The target is a MarR family transcriptional regulator from Paenibacillaceae.

Target sequence: MSVEKKIIAKQLMESYFQSQVGGNMMQNRSIYNQKPGEIMVLYFISTNVKDDSPGLKVSEISGKLNVTPPTVTQHINSLEAQALVERHADPADRRVVRILLSDKGKKYIQRINEARLNMFVGLVKHLGEEESLLFAEMMRKASDYMLTQQEFYIRNFIVDETDEK

Starting minibinder sequence: SETEELRKILKELGFSEKKQDELISIFKKYDFAIEFAIEKLEDKKKQGKSKEEIKISTYRYAFYFEFLKPFYGDFLLFFLAQQ

Computed backbone of the complex, before any changes:
Amino acid sequence: MSVEKKIIAKQLMESYFQSQVGGNMMQNRSIYNQKPGEIMVLYFISTNVKDDSPGLKVSEISGKLNVTPPTVTQHINSLEAQALVERHADPADRRVVRILLSDKGKKYIQRINEARLNMFVGLVKHLGEEESLLFAEMMRKASDYMLTQQEFYIRNFIVDETDEK
Amino acid sequence: SETEELRKILKELGFSEKKQDELISIFKKYDFAIEFAIEKLEDKKKQGKSKEEIKISTYRYAFYFEFLKPFYGDFLLFFLAQQ
Repeated sequence: MSVEKKIIAKQLMESYFQSQVGGNMMQNRSIYNQKPGEIMVLYFISTNVKDDSPGLKVSEISGKLNVTPPTVTQHINSLEAQALVERHADPADRRVVRILLSDKGKKYIQRINEARLNMFVGLVKHLGEEESLLFAEMMRKASDYMLTQQEFYIRNFIVDETDEK
Repeated sequence: SETEELRKILKELGFSEKKQDELISIFKKYDFAIEFAIEKLEDKKKQGKSKEEIKISTYRYAFYFEFLKPFYGDFLLFFLAQQ
């Protein structure tokens, strides 16, 4: 019983480690040319602003991403220099600046999303439909479990760090 | 280099050389992890967080890249944006 669970756990651990080493198809650096903070801002705008929206304020982005307004502004400046976002005056209050994706930014995000979807279409064809659905469910269950373990990991990592006492 | 920049931050936070090496080893394995850590840790300093709180955040980020990356893939940054 206990030995059998250890054997299963070792197989899961080895498969988990192998997936991290071989996960190049989904690497952010192979898809994005921007820094992580810039990607997070760009992605947040793309998912929270519709075509008819006036855009997002820096304060809204700062609050949601849990970063300071100066940090958000630095990312906006960089993305604007890349022509991926635009600053516009708020229609109701011209002193308020709102951030939107540019046409180039919209096409950039759309191309990335399509490329990712096409990779997963290929994966479904390779695995089969039923197997793909089961895989997606198992990944969700496993990630949910791992998320519940973060506080335990942090506590045990800290306790093992005697030099930092 | 980005690695040296992160090591400087970890040293300023009071991590031992052994722990600096361990954390660097983890972050180096994952795409964007070093750049992400540099930005988040420096921003928490600007937010006025204590060194202890920033250290805890450092371990939390190491956990995310070590144990959640295989499940979230490229969406890990989006998940982190919501945290």

All structures and binding effects described here are computed predictions, and none has been measured.

The binder mutation F78L, in helix 5, leaves predicted affinity essentially unchanged. Phe78 packs against target Tyr43, whereas Leu78 rests on the adjacent Phe44, and binder Arg60 loses its salt bridge to target Glu151. One hydrophobic contact appears to substitute for another, and the starting design remains the template for further mutation.

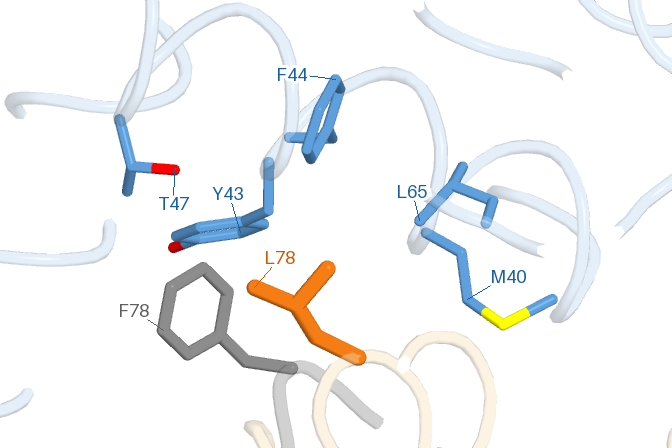
F78L beside target Met40, Tyr43, Phe44 and Leu65, with the old side chain in gray, the new one in orange and target residues in blue. Dashes in these pictures mark polar contacts in a single prediction; a bond that most other predictions lack is treated as absent in the text.

F32K, in a binder loop, is predicted to improve binding. Phe32 packs against target Asn28, Arg29, Pro36 and Ile39. Lys32 keeps the Pro36 and Ile39 contacts, adds packing on Ser30 and forms a hydrogen bond to the Gln34 backbone. Target Ser30 also picks up a backbone hydrogen bond from binder Asp31 and packing from binder Asp74, while binder Tyr72 gains a hydrogen bond to target Ser143. Lysine probably suits this partly polar site because its aliphatic stem can pack while its amino group reaches a backbone carbonyl. This mutant becomes the template.

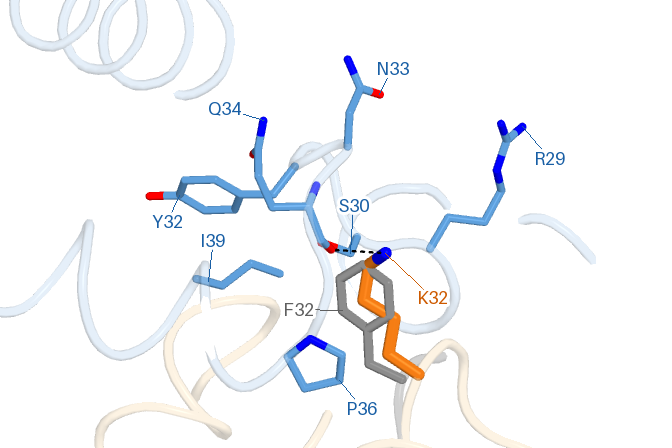
F32K with target Arg29, Ser30, Gln34, Pro36 and Ile39.

With F36H, in helix 3, the binder is far less likely to bind, by the model. Binder Phe36 lies against target Pro36 and Met40, both nonpolar. The mutant yields no reliable bound structure, so its contacts cannot be assessed, but the smaller, more polar imidazole is plausibly a poor match for that surface. Phe36 is retained.

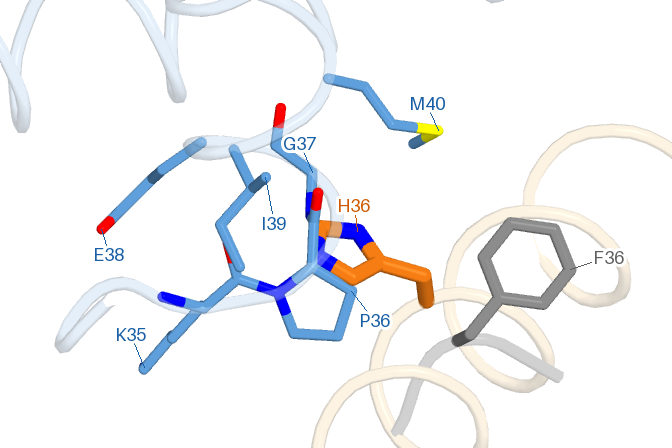
F36H, superposed on the template's pose, near target Pro36, Gly37, Ile39 and Met40.

Predicted affinity decreases sharply for Q47S/P70W/D74M, and the model cannot place this mutant with confidence. In the template, Gln47 hydrogen-bonds to the backbone of target Asn66, and Pro70 packs on target Tyr16 and Gln20. Asp74 forms a salt bridge with target Arg116, hydrogen-bonds to Ser30 and the Ile31 backbone, and packs on Ser30 and Tyr32. A shorter side chain at 47, added bulk at 70 and lost charge at 74 could each contribute, but their effects cannot be separated. None is carried forward.

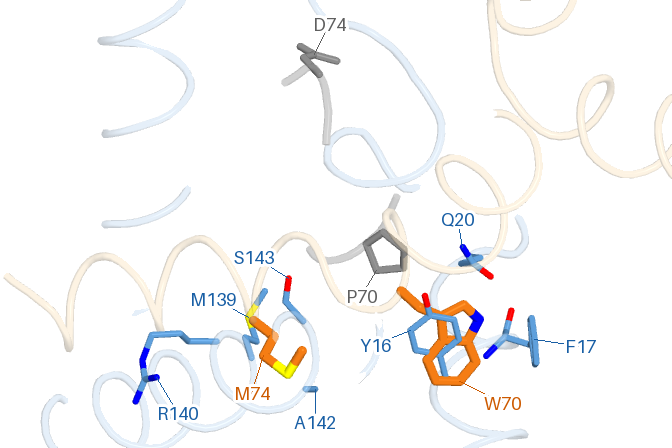
P70W and D74M, superposed on the template's pose, with target residues including Tyr16, Phe17, Gln20 and Met139.

F63W, in helix 4, has little effect on predicted binding. Trp63 preserves the packing of Phe63 on target Met146, Gln149, Gln150 and Tyr153 and extends it to Leu147. Elsewhere the changes are mixed: binder Glu39 loses its hydrogen bond to target His75 and replaces Lys32 against target Pro36, and binder Tyr64 gains packing on Leu147. The site seems to accommodate a larger aromatic ring without benefit, and the template keeps Phe63.

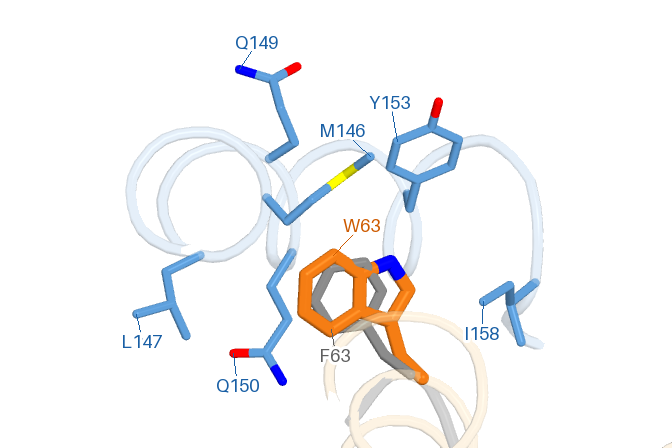
F63W against target Met146, Leu147, Gln149, Gln150 and Tyr153.

The F75D mutant, altered in helix 5, is more likely to bind, by the model. Phe75 packs on target Tyr43 and Arg116. Asp75 still touches Tyr43, but forms a salt bridge with Arg116 and both packs on and hydrogen-bonds to target Tyr32. A carboxylate appears to complement this arginine and tyrosine better than a phenyl ring does, even though binder Ser16, Glu39 and Lys40 each lose a hydrogen bond to the target. F75D joins F32K in the template.

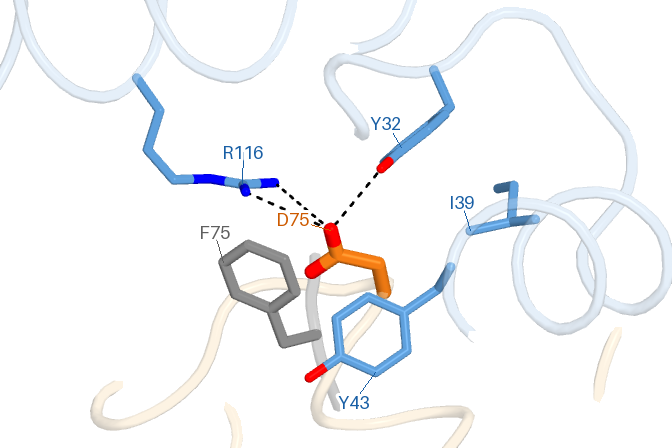
F75D among target Tyr32, Ile39, Tyr43 and Arg116.

At the neighboring position, D74G is predicted to impair binding. Asp74 hydrogen-bonds to and packs on target Ser30, whereas Gly74 makes no persistent contact. Binder Phe78 also loses its packing on target Met40, and Tyr72 its packing on target Ser143, although Asp75 and Leu77 gain some. Removal of a polar anchor is a likely cause, and glycine may additionally loosen helix 5. The template is unchanged.

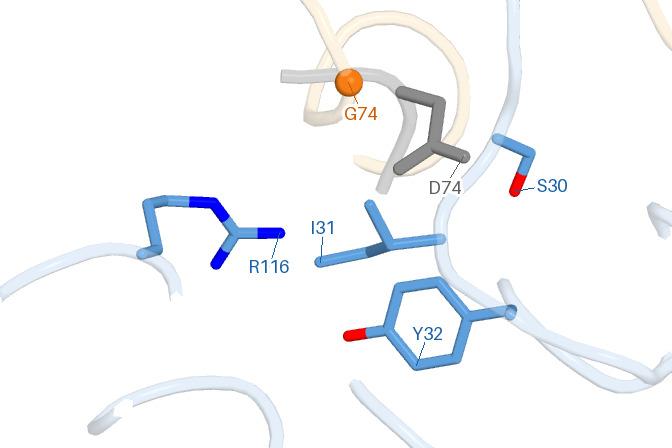
D74G next to target Ser30, Ile31, Tyr32 and Arg116.

F63Q causes a large decrease in predicted affinity. Phe63 spans target Met146, Gln150 and Tyr153, but Gln63 reaches only Tyr153. The hydrogen bond from binder Arg60 to Gln150 also shifts from the arginine's side chain to its backbone. Given the tolerance for tryptophan, this position probably needs a broad, hydrophobic ring to cover the target helix. Phe63 stays.

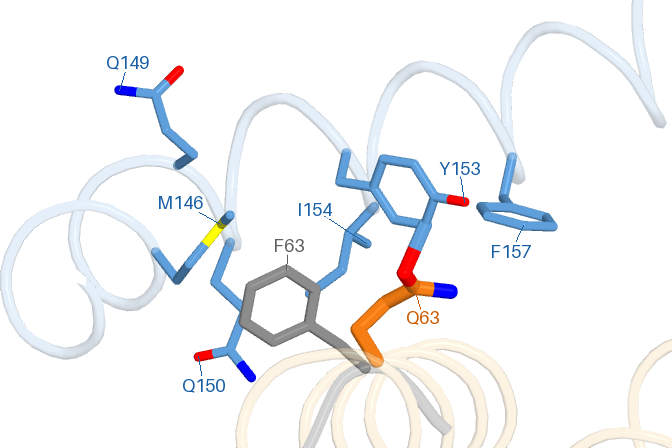
F63Q facing target Met146, Gln150 and Tyr153.

T3E/Y30D/F67V is less likely to bind than the template, by the model. Position 3 has no lasting target contact with either residue. Tyr30 hydrogen-bonds to target Gln20 and packs on Asn28, while Asp30 only grazes Asn28. Val67 keeps the backbone hydrogen bond to target Tyr16 and the packing on Tyr153, and it gains contact with Met146 as binder Phe63 and Leu68 lose theirs. Target Asp160 acquires a salt bridge to binder Lys19 but also lies close to the like-charged binder Glu22. The decline cannot be assigned to any one mutation, and all three are discarded.

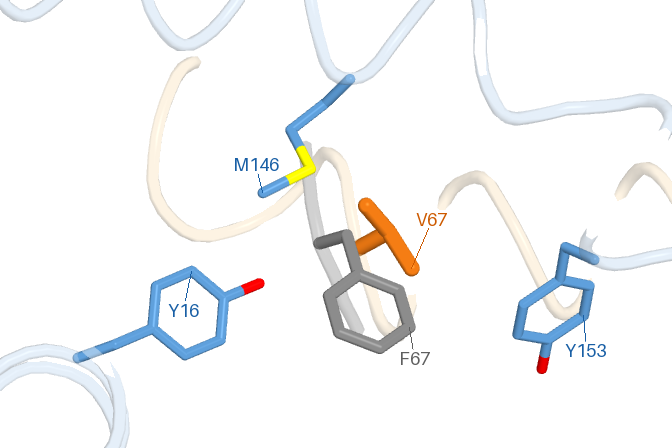
F67V with target Tyr16, Met146 and Tyr153.

Introduced into the F32K/F75D template, F78L is predicted to impair binding. Here Phe78 packs on target Pro36, Ile39 and Met40, rather than on Tyr43 as it does in the starting design. Leu78 gives up this patch and touches only Tyr43, although binder Leu77 picks up Pro36. The ring apparently has a larger role in this background, which would explain why the same mutation is neutral in the starting design. It is not adopted.

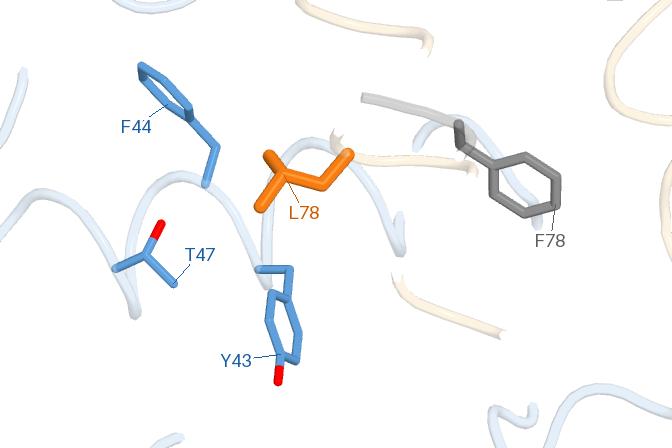
F78L near target Tyr43, Phe44 and Thr47, with the template binder superposed on the mutant's pose.

For F63L/L68I/F78Y, predicted affinity decreases steeply and no dependable complex emerges. All three positions make hydrophobic contacts with the target in the template: Phe63 with Met146, Gln150 and Tyr153, Leu68 with Met146 and Leu147, and Phe78 with Pro36, Ile39 and Met40. Losing a ring, moving a branch point and adding a hydroxyl might each disturb this packing, but the individual contributions are unresolved. The template is kept.

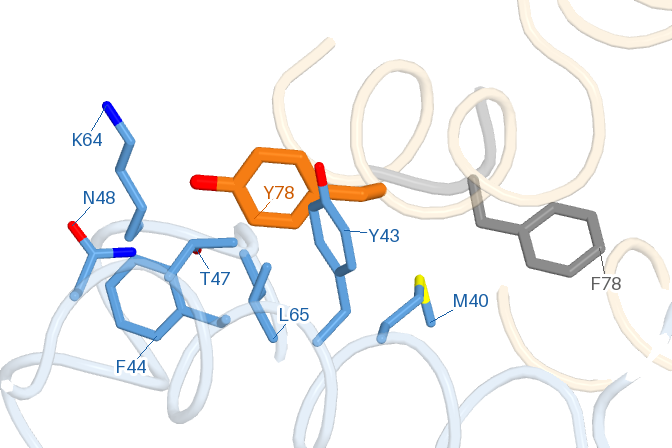
F78Y with target Met40, Tyr43, Phe44, Lys64 and Leu65.

K55R/K69A/Q82A is predicted to improve binding. Lys55, in helix 4, forms a salt bridge with target Glu161 that Arg55 does not maintain, and position 69 has no stable target contact before or after. Gln82, near the end of helix 5, packs on target Met40 and Leu65, whereas Ala82 hydrogen-bonds through its backbone to Asn66. Binder Lys40 gains a hydrogen bond to the Leu65 backbone and Glu66 gains one to target Tyr153, while the salt bridge from Arg60 to target Glu151 is lost. The smaller alanine may let the helix end settle against the target loop, though this mutant does not isolate that effect. All three mutations enter the template.

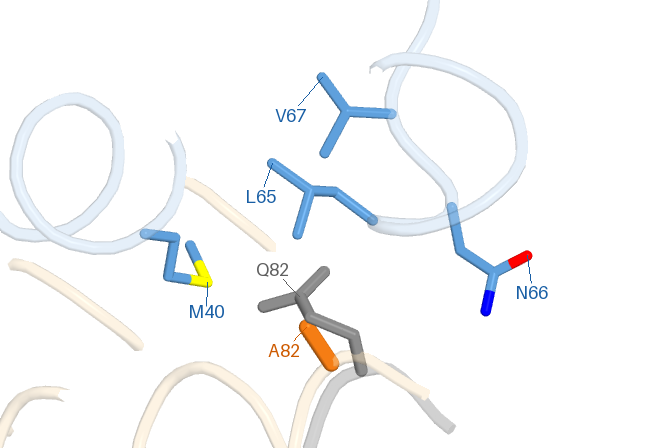
Q82A beside target Met40, Leu65, Asn66 and Val67.

The reversion R55K leaves predicted affinity about the same. Lys55 restores the salt bridge to target Glu161, and binder Lys19 gains one to target Asp160. These pairs near the target's C-terminus seem to add little, perhaps because they are exposed to solvent. The result suggests that the preceding gain comes from K69A, Q82A or both. Arg55 remains in the template.

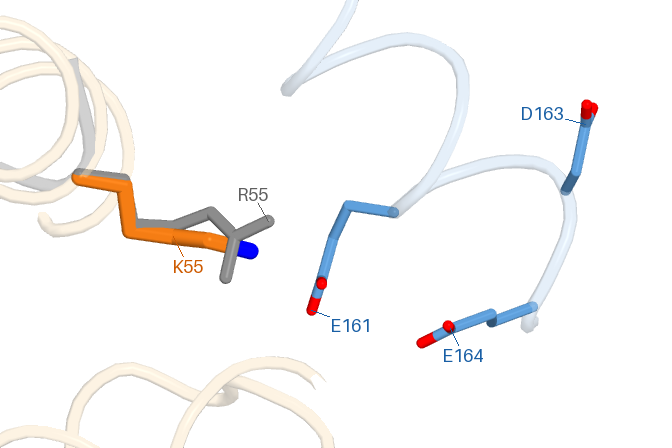
R55K near target Glu161, Asp163 and Glu164.

In the template that now includes K55R/K69A/Q82A, F78L makes the binder much less likely to bind, by the model. Leucine again trades the packing of Phe78 on target Pro36, Ile39 and Met40 for contact with Tyr43 alone, and a new hydrogen bond from binder Asp74 to the target Ile31 backbone does not compensate. The ring again appears important once it occupies this patch, although the contacts do not explain why the penalty is larger here. Phe78 is retained.

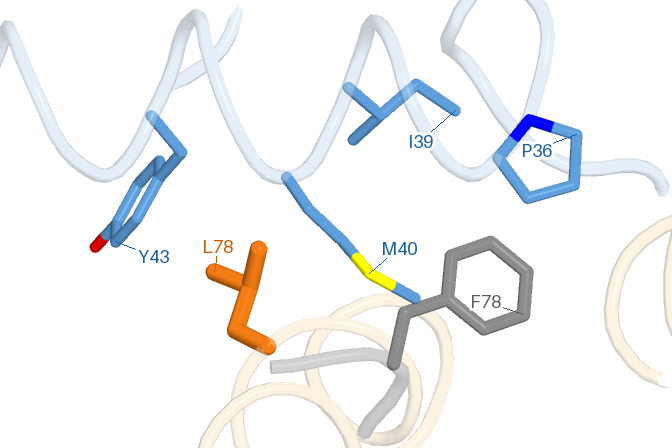
F78L with target Pro36, Ile39, Met40 and Tyr43.

D74G, in the same template, is predicted to impair binding severely. Asp74 here forms both a hydrogen bond to target Ser30 and a salt bridge to Arg116, and glycine supplies neither. Binder Asp75 also loses its hydrogen bond to target Tyr32 and its packing on Tyr43, and Tyr64 separates from target Leu147, while Tyr72 gains a hydrogen bond to target Ser143. The lost salt bridge and the disturbance of Asp75 may account for the greater cost in this background. The mutation is not kept.

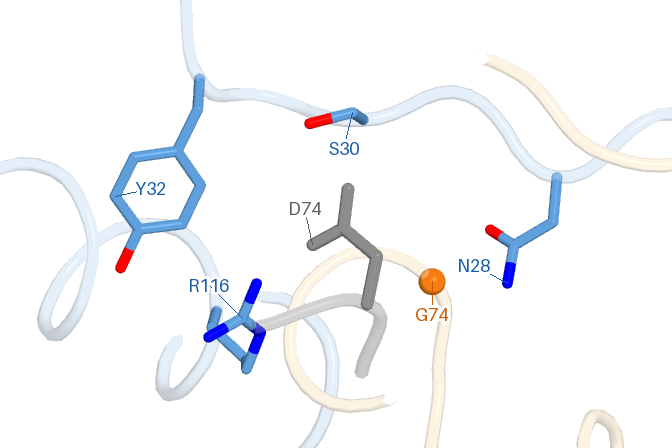
D74G with target Asn28, Ser30, Tyr32 and Arg116.

The best design overall is F32K/K55R/K69A/F75D/Q82A, which has a confidently modelled interface and much higher predicted affinity than the starting design.

Final minibinder sequence: SETEELRKILKELGFSEKKQDELISIFKKYDKAIEFAIEKLEDKKKQGKSKEEIRISTYRYAFYFEFLAPFYGDDLLFFLAAQ

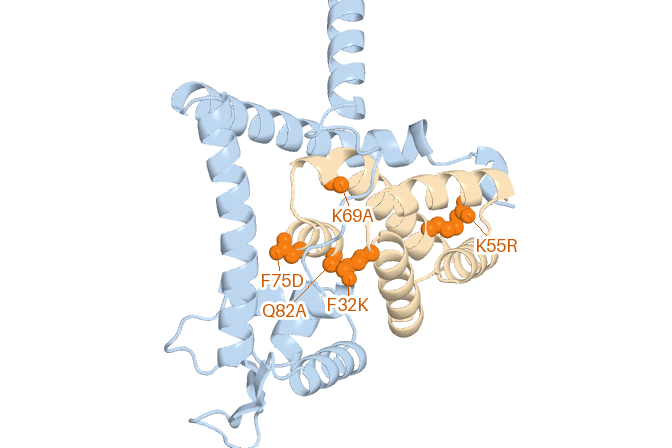
The whole final complex, with the target in pale blue, the binder in pale orange and side chains that differ from the start as orange spheres.

For this target, the predictions favor aromatic packing on two surfaces. Binder Phe36 and Phe78 cover the patch around target Pro36, Ile39 and Met40, and a large ring at binder position 63, either phenylalanine or tryptophan, covers target Met146, Gln150 and Tyr153. Binder Phe67, Leu68, Phe71 and Phe79 extend this packing, and Asp43 hydrogen-bonds to target Thr68 and Thr71, though none is tested alone.

Around target Ser30 to Gln34 and Arg116, the model prefers polar partners: lysine at binder position 32 and aspartates at 74 and 75. Alanines at 69 and 82 are favored as a pair, while position 55 accepts lysine or arginine. The predictions argue against histidine at 36, glutamine at 63, glycine at 74, and leucine at 78 once the phenylalanine there packs on the Pro36 patch.